Our target is an N-terminal phage integrase SAM-like domain-containing protein from Bacillota: MSNKKRVLASQDILRYGRSEDPFDHMPSLEEWLLYFLEHFVRLSAKPNTYASFRSYICSHICPLLGDYPLNDITESILQAYVNIKYERGRLDGRGGLGVKTLKEHIMVLKLSFKRAIQLGIGSYDPC

We start from this 81-residue minibinder: SEEERNARTLRLLLARMTGEERAVVARFRRVDPDLFRDSVELARVVMRPGDEASLQRALDFLVIAARRRVAEHDAEQRRAQ

This is the structural model for those sequences.
């Protein structure tokens, strides 16, 4: 079920998603993540979940990765992001982020890349 | 070591920058040394040995990060006045 649904959703997005693509250019990761936050997460998530996603996006992900074009985000870049944040990711400078917090960052990215593919914005899922 | 690899990457990229680009990168390092270190590490991951296009891409992203962070710092300073 989920594999067939995922394949069909990807195929359907390639056929229909370009008409629903809100960008006239390849967005940066930041442009995409802010759109994802405001148009999908805000509308579907509980307020504290939205606040957590916003914090992860604005305070951690975008300062480091936000300027990269969406299609330039590779598995190697995401692995480097995880390694950096694990070693020294705390905003107070007192060490790295815990594994649980990093899994939440990756979950946000994974959900966002799935949605971007669904809308025809990117052609690659680095997760 | 990671520090040695990052230092080599930074030297290579600085040598290819304009004076303006070097100046803003130097300011980036001063205003946010932690983000600077992380940005250089990412630039090294973008850069592939022997690939001139990837070298230019890594340079461009480091300069973009520098300009963004310096502009944020300058705006913060203006609000504090």
């Amino acid at each position: 079920m989920s594999n067939k649904k995922r394949v069909l959703a990807s195929q359907d997005i390639l056929r229909y998603g370009r008409s629903e693509d809100p960008f006239d250019h390849m967005p940066s990761l930041e442009e995409w993540l802010l759109y994802f936050l405001e148009h999908f997460v805000r509308l579907s998530a509980k307020p504290n979940t939205y606040a957590s996603f916003r914090s992860y996006i604005c305070s951690h992900i975008c300062p480091l990765l936000g300027d990269y074009p969406l299609n330039d985000i590779t598995e190697s870049i995401l692995q480097a992001y995880v390694n950096i944040k694990y070693e020294r990711g705390r905003l107070d400078g007192r060490g790295g982020l815990g594994v649980k917090t990093l899994k939440e960052h990756i979950m946000v990215l994974k959900l966002s890349f799935k949605r971007a593919i669904q809308l025809g914005i990117g052609s690659y899922d680095p997760c | 070591s990671e520090e040695e690899r990052n230092a080599r990457t930074l030297r290579l990229l600085l040598a290819r920058m304009t004076g303006e680009e070097r100046a803003v990168v130097a300011r980036f390092r001063r205003v946010d040394p932690d983000l600077f270190r992380d940005s250089v590490e990412l630039a090294r991951v973008v850069m592939r040995p022997g690939d001139e296009a990837s070298l230019q891409r890594a340079l461009d992203f480091l300069v973009i990060a520098a300009r963004r962070r310096v502009a944020e710092h300058d705006a913060e300073q203006r609000r504090a006045q």

The site is a hydrophobic patch with a charged rim. On binder helix 3, L42 sits against target L64, L65 and I84, while V45 and V46 cover target Y68, S76, I77 and A80. Binder D38 and E41 pair with target R88. On helix 4, F61 leans on target Y68 and P69, and R68 pairs with target E30 and D67. Every structure and outcome here comes from computation, with no assay behind it.

The modeled complex suggests that our first mutant, F61L, leaves binding about the same. Leucine keeps target Y68 but gives up P69, and binder V46 slips off target I77. The aromatic ring seems dispensable, but we keep the starting design.

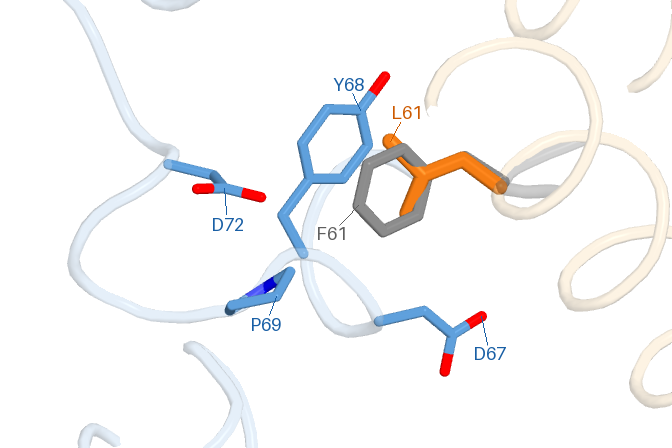
Here is F61L, old side chain gray and new orange, with target D67, Y68, P69 and D72 in blue. Only one of the repeated predictions is pictured each time, with dashes for its possible hydrogen bonds; the description keeps to bonds found in a majority of the models.

A quick pass on E41A: it seems binding-neutral in the prediction. Alanine loses the salt bridge to target R88 and only grazes I84. Perhaps that bridge adds little because binder D38 already supplies one. We leave this substitution behind.

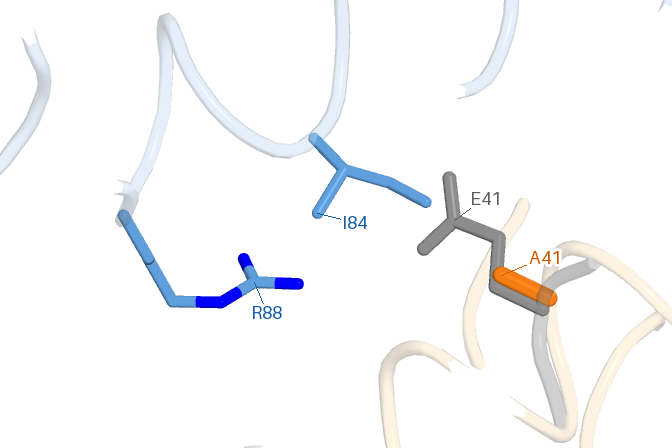
E41A is shown beside target I84 and R88.

F61R is likely an improvement, according to the model. Arginine still lies against target Y68, and trades the P69 contact for a hydrogen bond to the backbone of target D67. A long, positive donor plausibly suits this acidic rim. This becomes the best design so far.

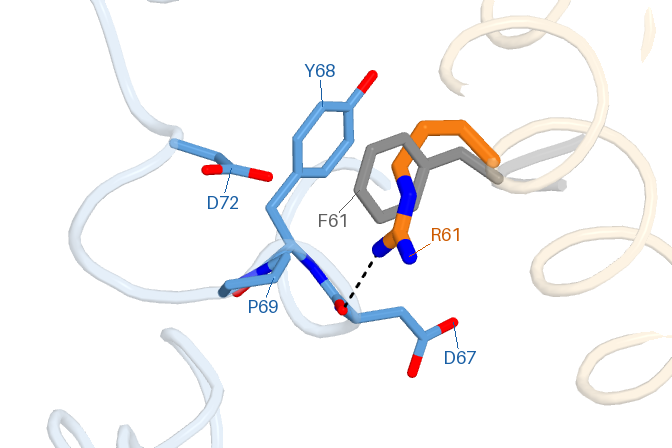
F61R is shown with target D67, Y68, P69 and D72.

The model says R29K+P49K+R61E greatly weakens the interface. Binder positions 29 and 49 have no lasting target contact, before or after. Glutamate at 61 keeps target Y68 but loses the hydrogen bond to D67. An acid on an acidic rim is a reasonable suspect, though we cannot separate the three substitutions.

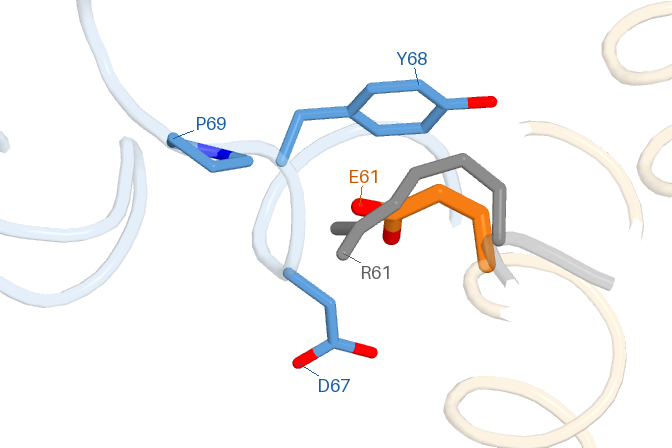
R61E appears beside target D67, Y68 and P69.

The modeled complex suggests that E41S+I64R+R68T loosens binding sharply. Serine swaps the salt bridge with target R88 for a hydrogen bond, and the new arginine pairs with target D67. Threonine, however, gives up the salt bridges to target E30 and D67 and a backbone hydrogen bond to C62. The new pairing may be poor compensation.

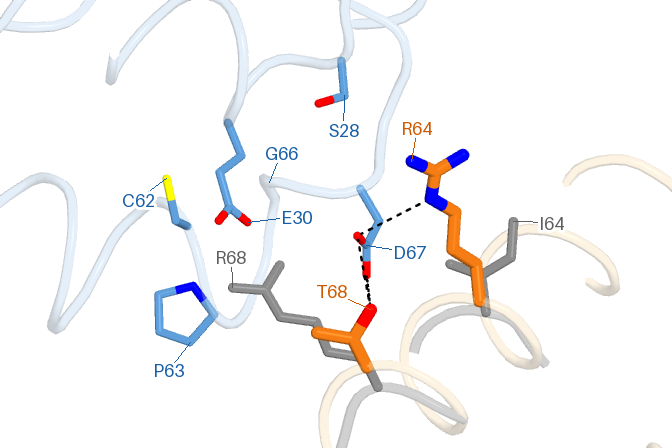
R68T and I64R appear with target E30, C62, D67 and their neighbors.

A quick pass on L35V+R37E+R61Y: it seems to hurt predicted binding badly. Position 35 remains marginal, and glutamate at 37 removes a like-charge encounter with target R88 without forming a bridge. Tyrosine lies on target Y68, P69 and D72, hydrogen bonding to D72 instead of the D67 backbone. These contacts offer no clear culprit.

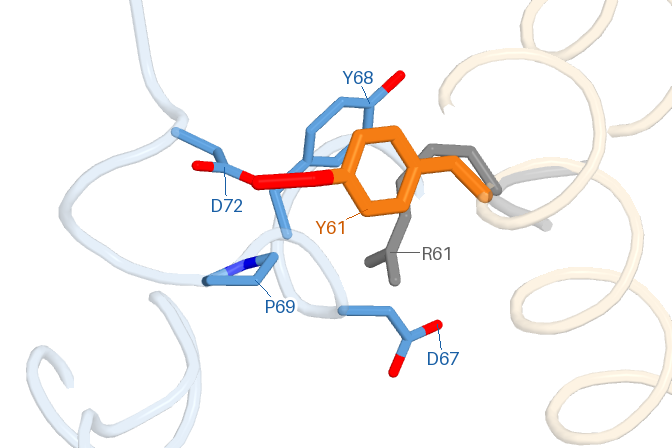
R61Y is shown with target D67, Y68, P69 and D72.

A65P is likely a setback, by the model's estimate. Either residue only brushes target D67, but binder R61 loses its hydrogen bond to that backbone and pairs with target D72. Proline may distort helix 4 in a way this particular sequence accommodates poorly.

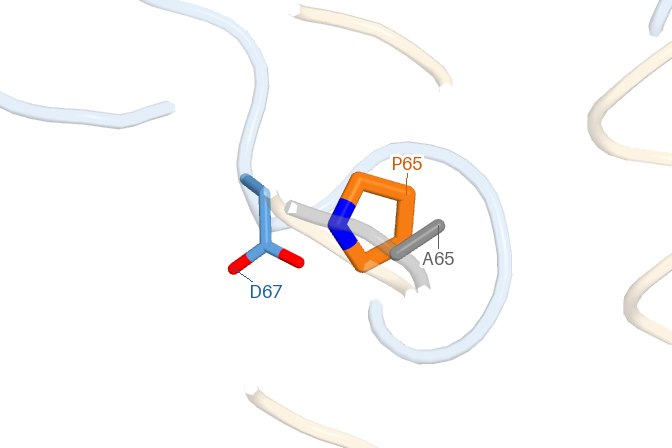
A65P appears next to target D67.

The model says S39I weakens the interface. Isoleucine rests on target L64, which serine hardly reaches. Meanwhile binder V45 loses target I77, and binder E41 comes near the like-charged target E87. In this background, those shifts may outweigh the local gain.

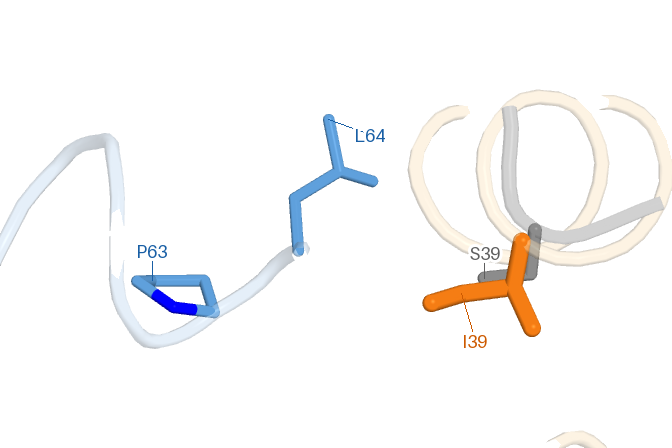
S39I is shown beside target P63 and L64.

The modeling suggests that L42R+I64H+A65H loosens binding drastically. The binder can no longer be placed reliably, so we cannot read new contacts. Burying a charge where leucine meets target L64, L65 and I84 should be costly, though the histidines, at positions facing target D67, may contribute.

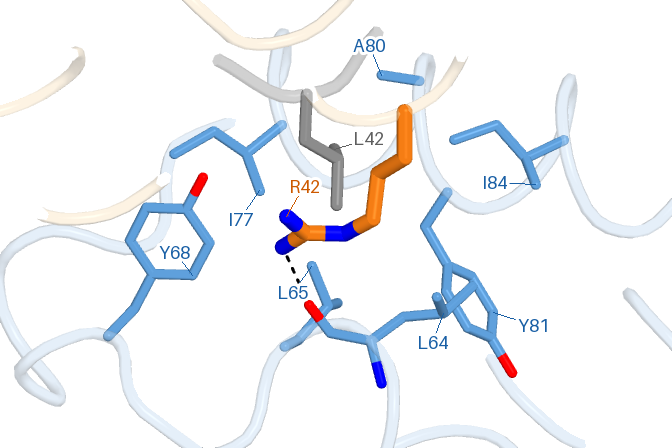
L42R appears with the target patch around L64, L65 and I84.

A quick pass on D38L+E41I+V46Y: predicted binding suffers heavily, and again the placement is uncertain. Both acids that pair with target R88 are gone, and a bulky ring replaces the valine against target Y68. Either change could matter.

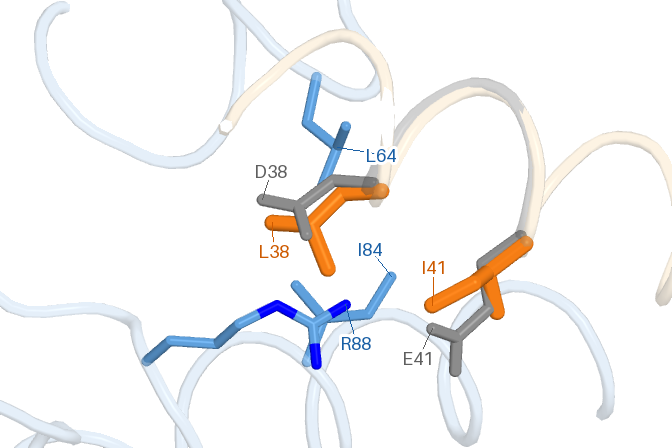
D38L and E41I are overlaid on the earlier pose, with target L64, I84 and R88.

L42F is likely a major setback in the model. Phenylalanine keeps target L65 and I84, leaves L64, and reaches Y68, I77 and A80. But binder V45 loses target S76 and I77, and binder D38 loses target L64. The ring seems to prop its neighbors off the surface.

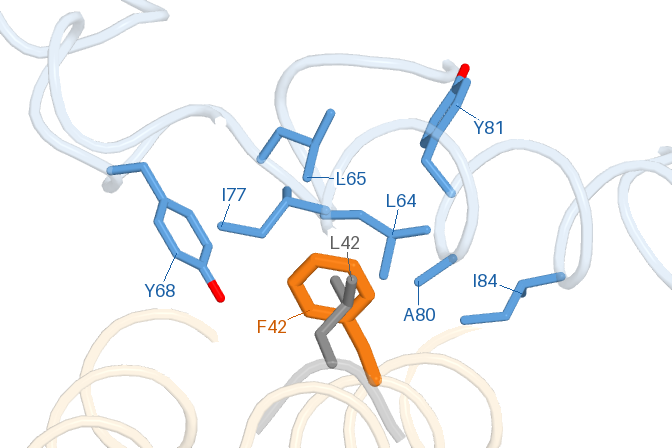
L42F is shown among target L64, L65, Y68, I77, A80, Y81 and I84.

The model says L42M weakens the interface too, though less severely. Methionine keeps leucine's partners and adds target A80 and Y81, yet binder V45 again loses target S76 and I77. Leucine's compact shape probably lets the rest of the helix settle.

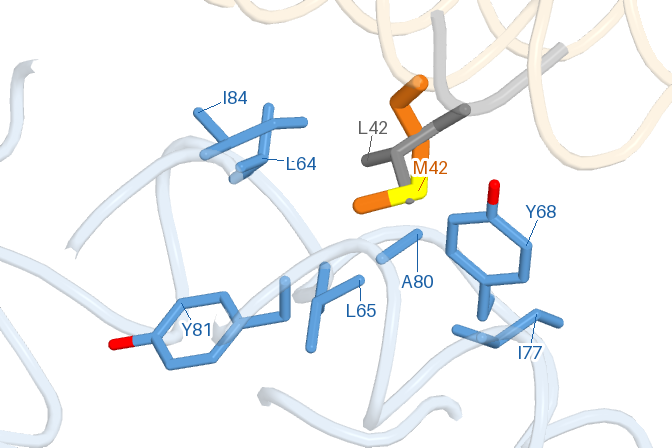
L42M appears with the target patch around L64, L65, A80, Y81 and I84.

The modeled complex suggests that I64P loosens binding greatly. Proline still meets target D67, but binder R61 loses its backbone hydrogen bond there, and binder V45 leaves target S76 and I77. A disturbance in helix 4 may be spreading across the interface.

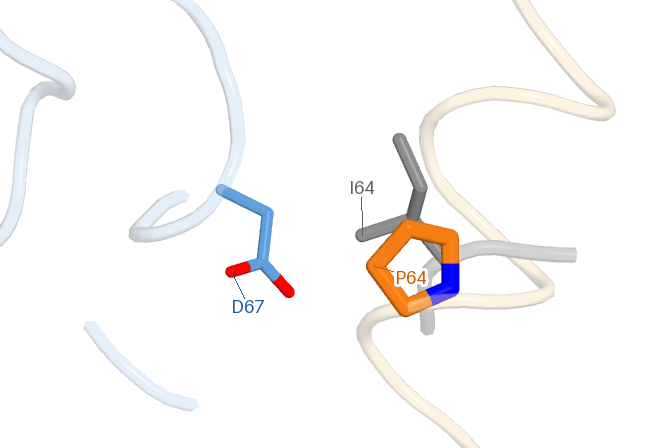
I64P is shown next to target D67.

A quick pass on E41T: it seems to help predicted binding. Threonine stays against target I84 and drops the bridge to R88. Binder E2 now pairs with that arginine, despite lying near target E87. Since alanine was neutral in the starting design, the benefit may come from shedding the charge while keeping the packing. The best design so far now carries F61R+E41T.

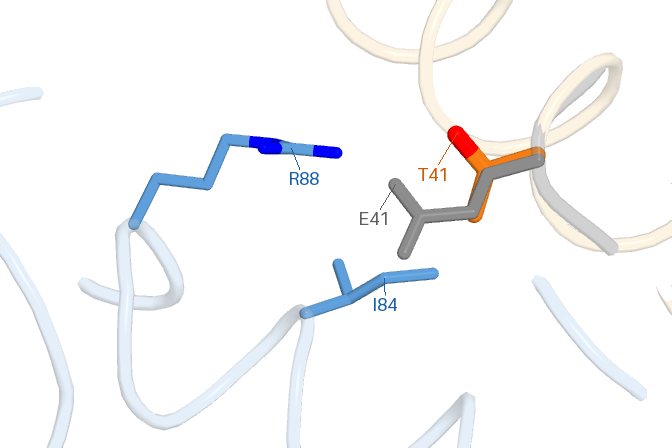
E41T appears beside target I84 and R88.

L35T+R37P+V46K is likely a large setback, and the predicted pose changes. Positions 35 and 37 lose touch with the target, and lysine merely skims target D67 where valine rested on Y68. A proline within helix 3 and a charge on its hydrophobic face are both plausible causes.

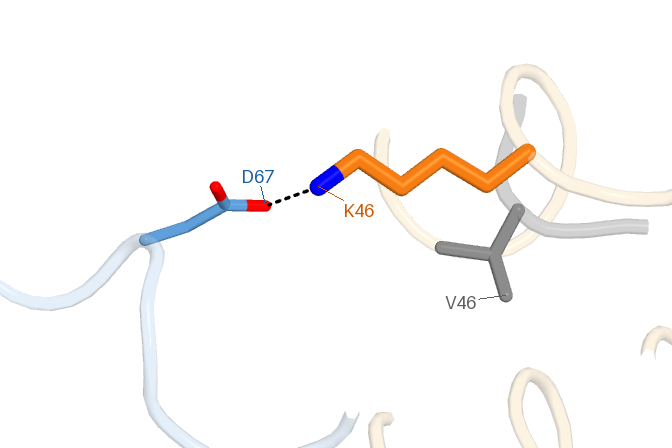
V46K is shown near target D67, with the old binder overlaid on the new pose.

The model says E3D weakens the interface. Neither acid makes a lasting target contact from this spot on helix 1, so the contacts do not explain the result.

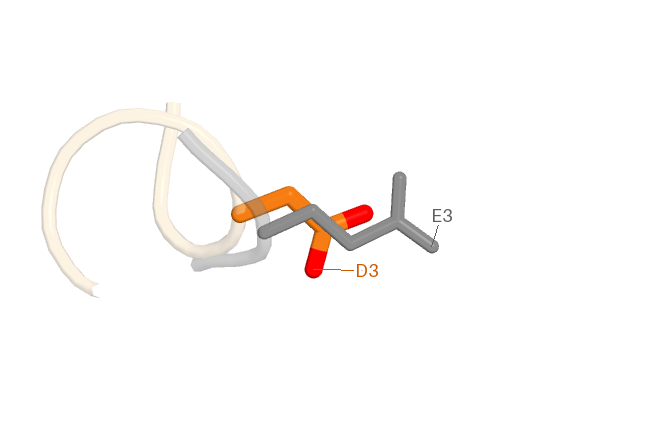
E3D is shown with no target residue close enough to draw.

The modeled complex suggests that S39I+A65P+R78G tightens binding. Isoleucine settles on target L64, and binder L42 gains target A80. Proline only brushes target D67, binder R61 loses its hydrogen bond there, and position 78 stays out of contact. Remember that S39I and A65P each hurt alone, before E41T. Threonine at 41, glycine at 78 or the combination itself could make the difference. We carry all three substitutions forward.

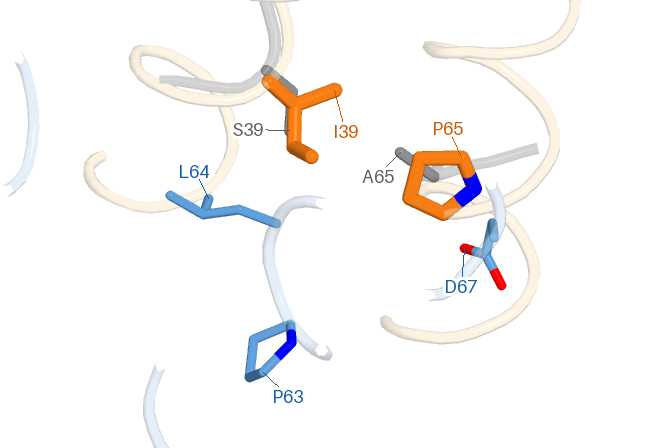
S39I and A65P appear with target P63, L64 and D67.

A quick pass on A43R: it seems to hurt predicted binding. Where alanine has no steady partner, arginine bridges to target D67 and hydrogen bonds to Y68 and the L64 backbone. However, binder I39, L42 and V45 lose target L64, L65 and S76, respectively. The polar gains apparently cannot pay for that packing.

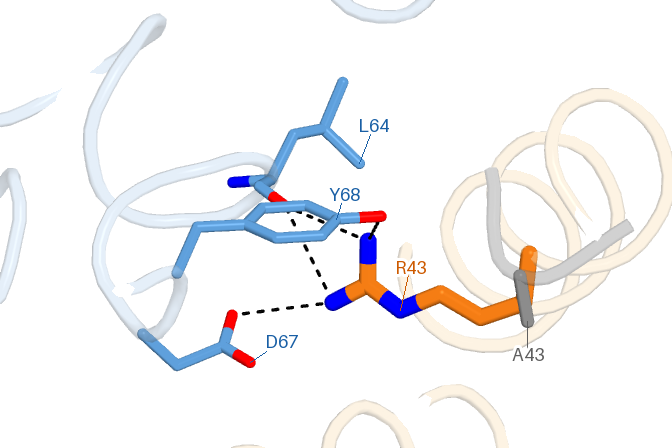
A43R is shown with target L64, D67 and Y68.

I39S+T41A+L59H is likely a severe setback, the model suggests. Serine retreats from target L64, though binder L35 and D38 move onto it. Alanine still meets target I84, and position 59 stays off the interface. Binder E2 loses target R88, and binder L42 loses target A80. Histidine might also upset the binder's fold, but no substitution is isolated here.

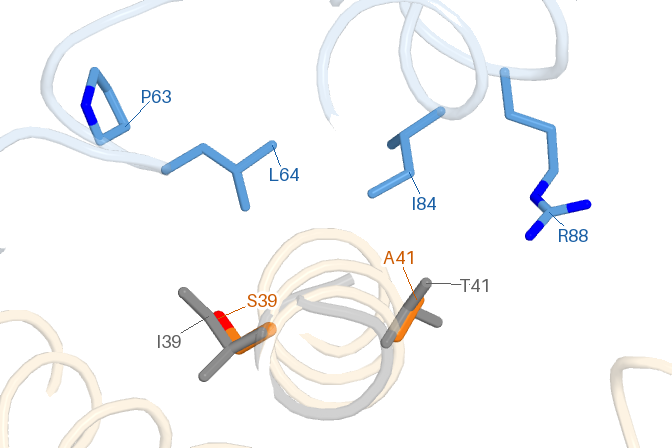
T41A and I39S appear with target P63, L64, I84 and R88.

The overall best is therefore S39I+E41T+F61R+A65P+R78G, predicted to be far better than the start, with a confidently modeled interface.

Its sequence is: SEEERNARTLRLLLARMTGEERAVVARFRRVDPDLFRDIVTLARVVMRPGDEASLQRALDRLVIPARRRVAEHDAEQGRAQ

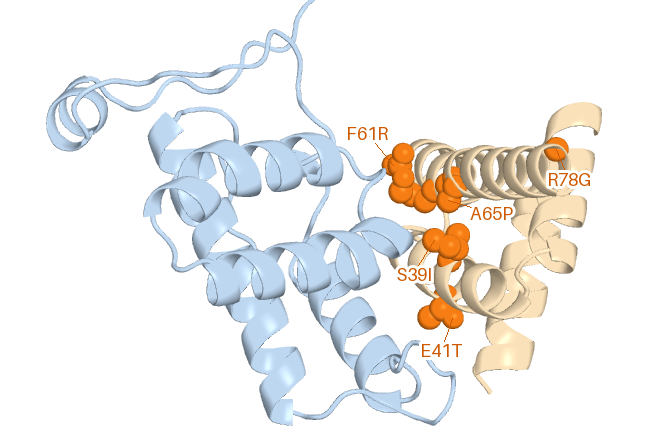
The final complex shows the target in pale blue and the binder in pale orange, with substituted side chains as orange spheres.

So what does this target want? The predictions favor compact hydrophobic side chains along binder helix 3: leucine at 42 against target L64, L65, A80 and I84, and valines at 45 and 46 over target S76, I77 and Y68. Every mutant that costs V45 a contact fares worse. Beside that core, they favor threonine at 41, with aspartate retained at 38 for target R88. On helix 4, they favor arginine at 61 against target Y68, and keeping arginine at 68 for target E30 and D67.

They argue against larger or charged residues at 42, against buying polar contacts at the expense of packing, and against proline at 64. Isoleucine at 39 and proline at 65 are favored only in the combination we saw, so judge such substitutions in the sequence that will carry them.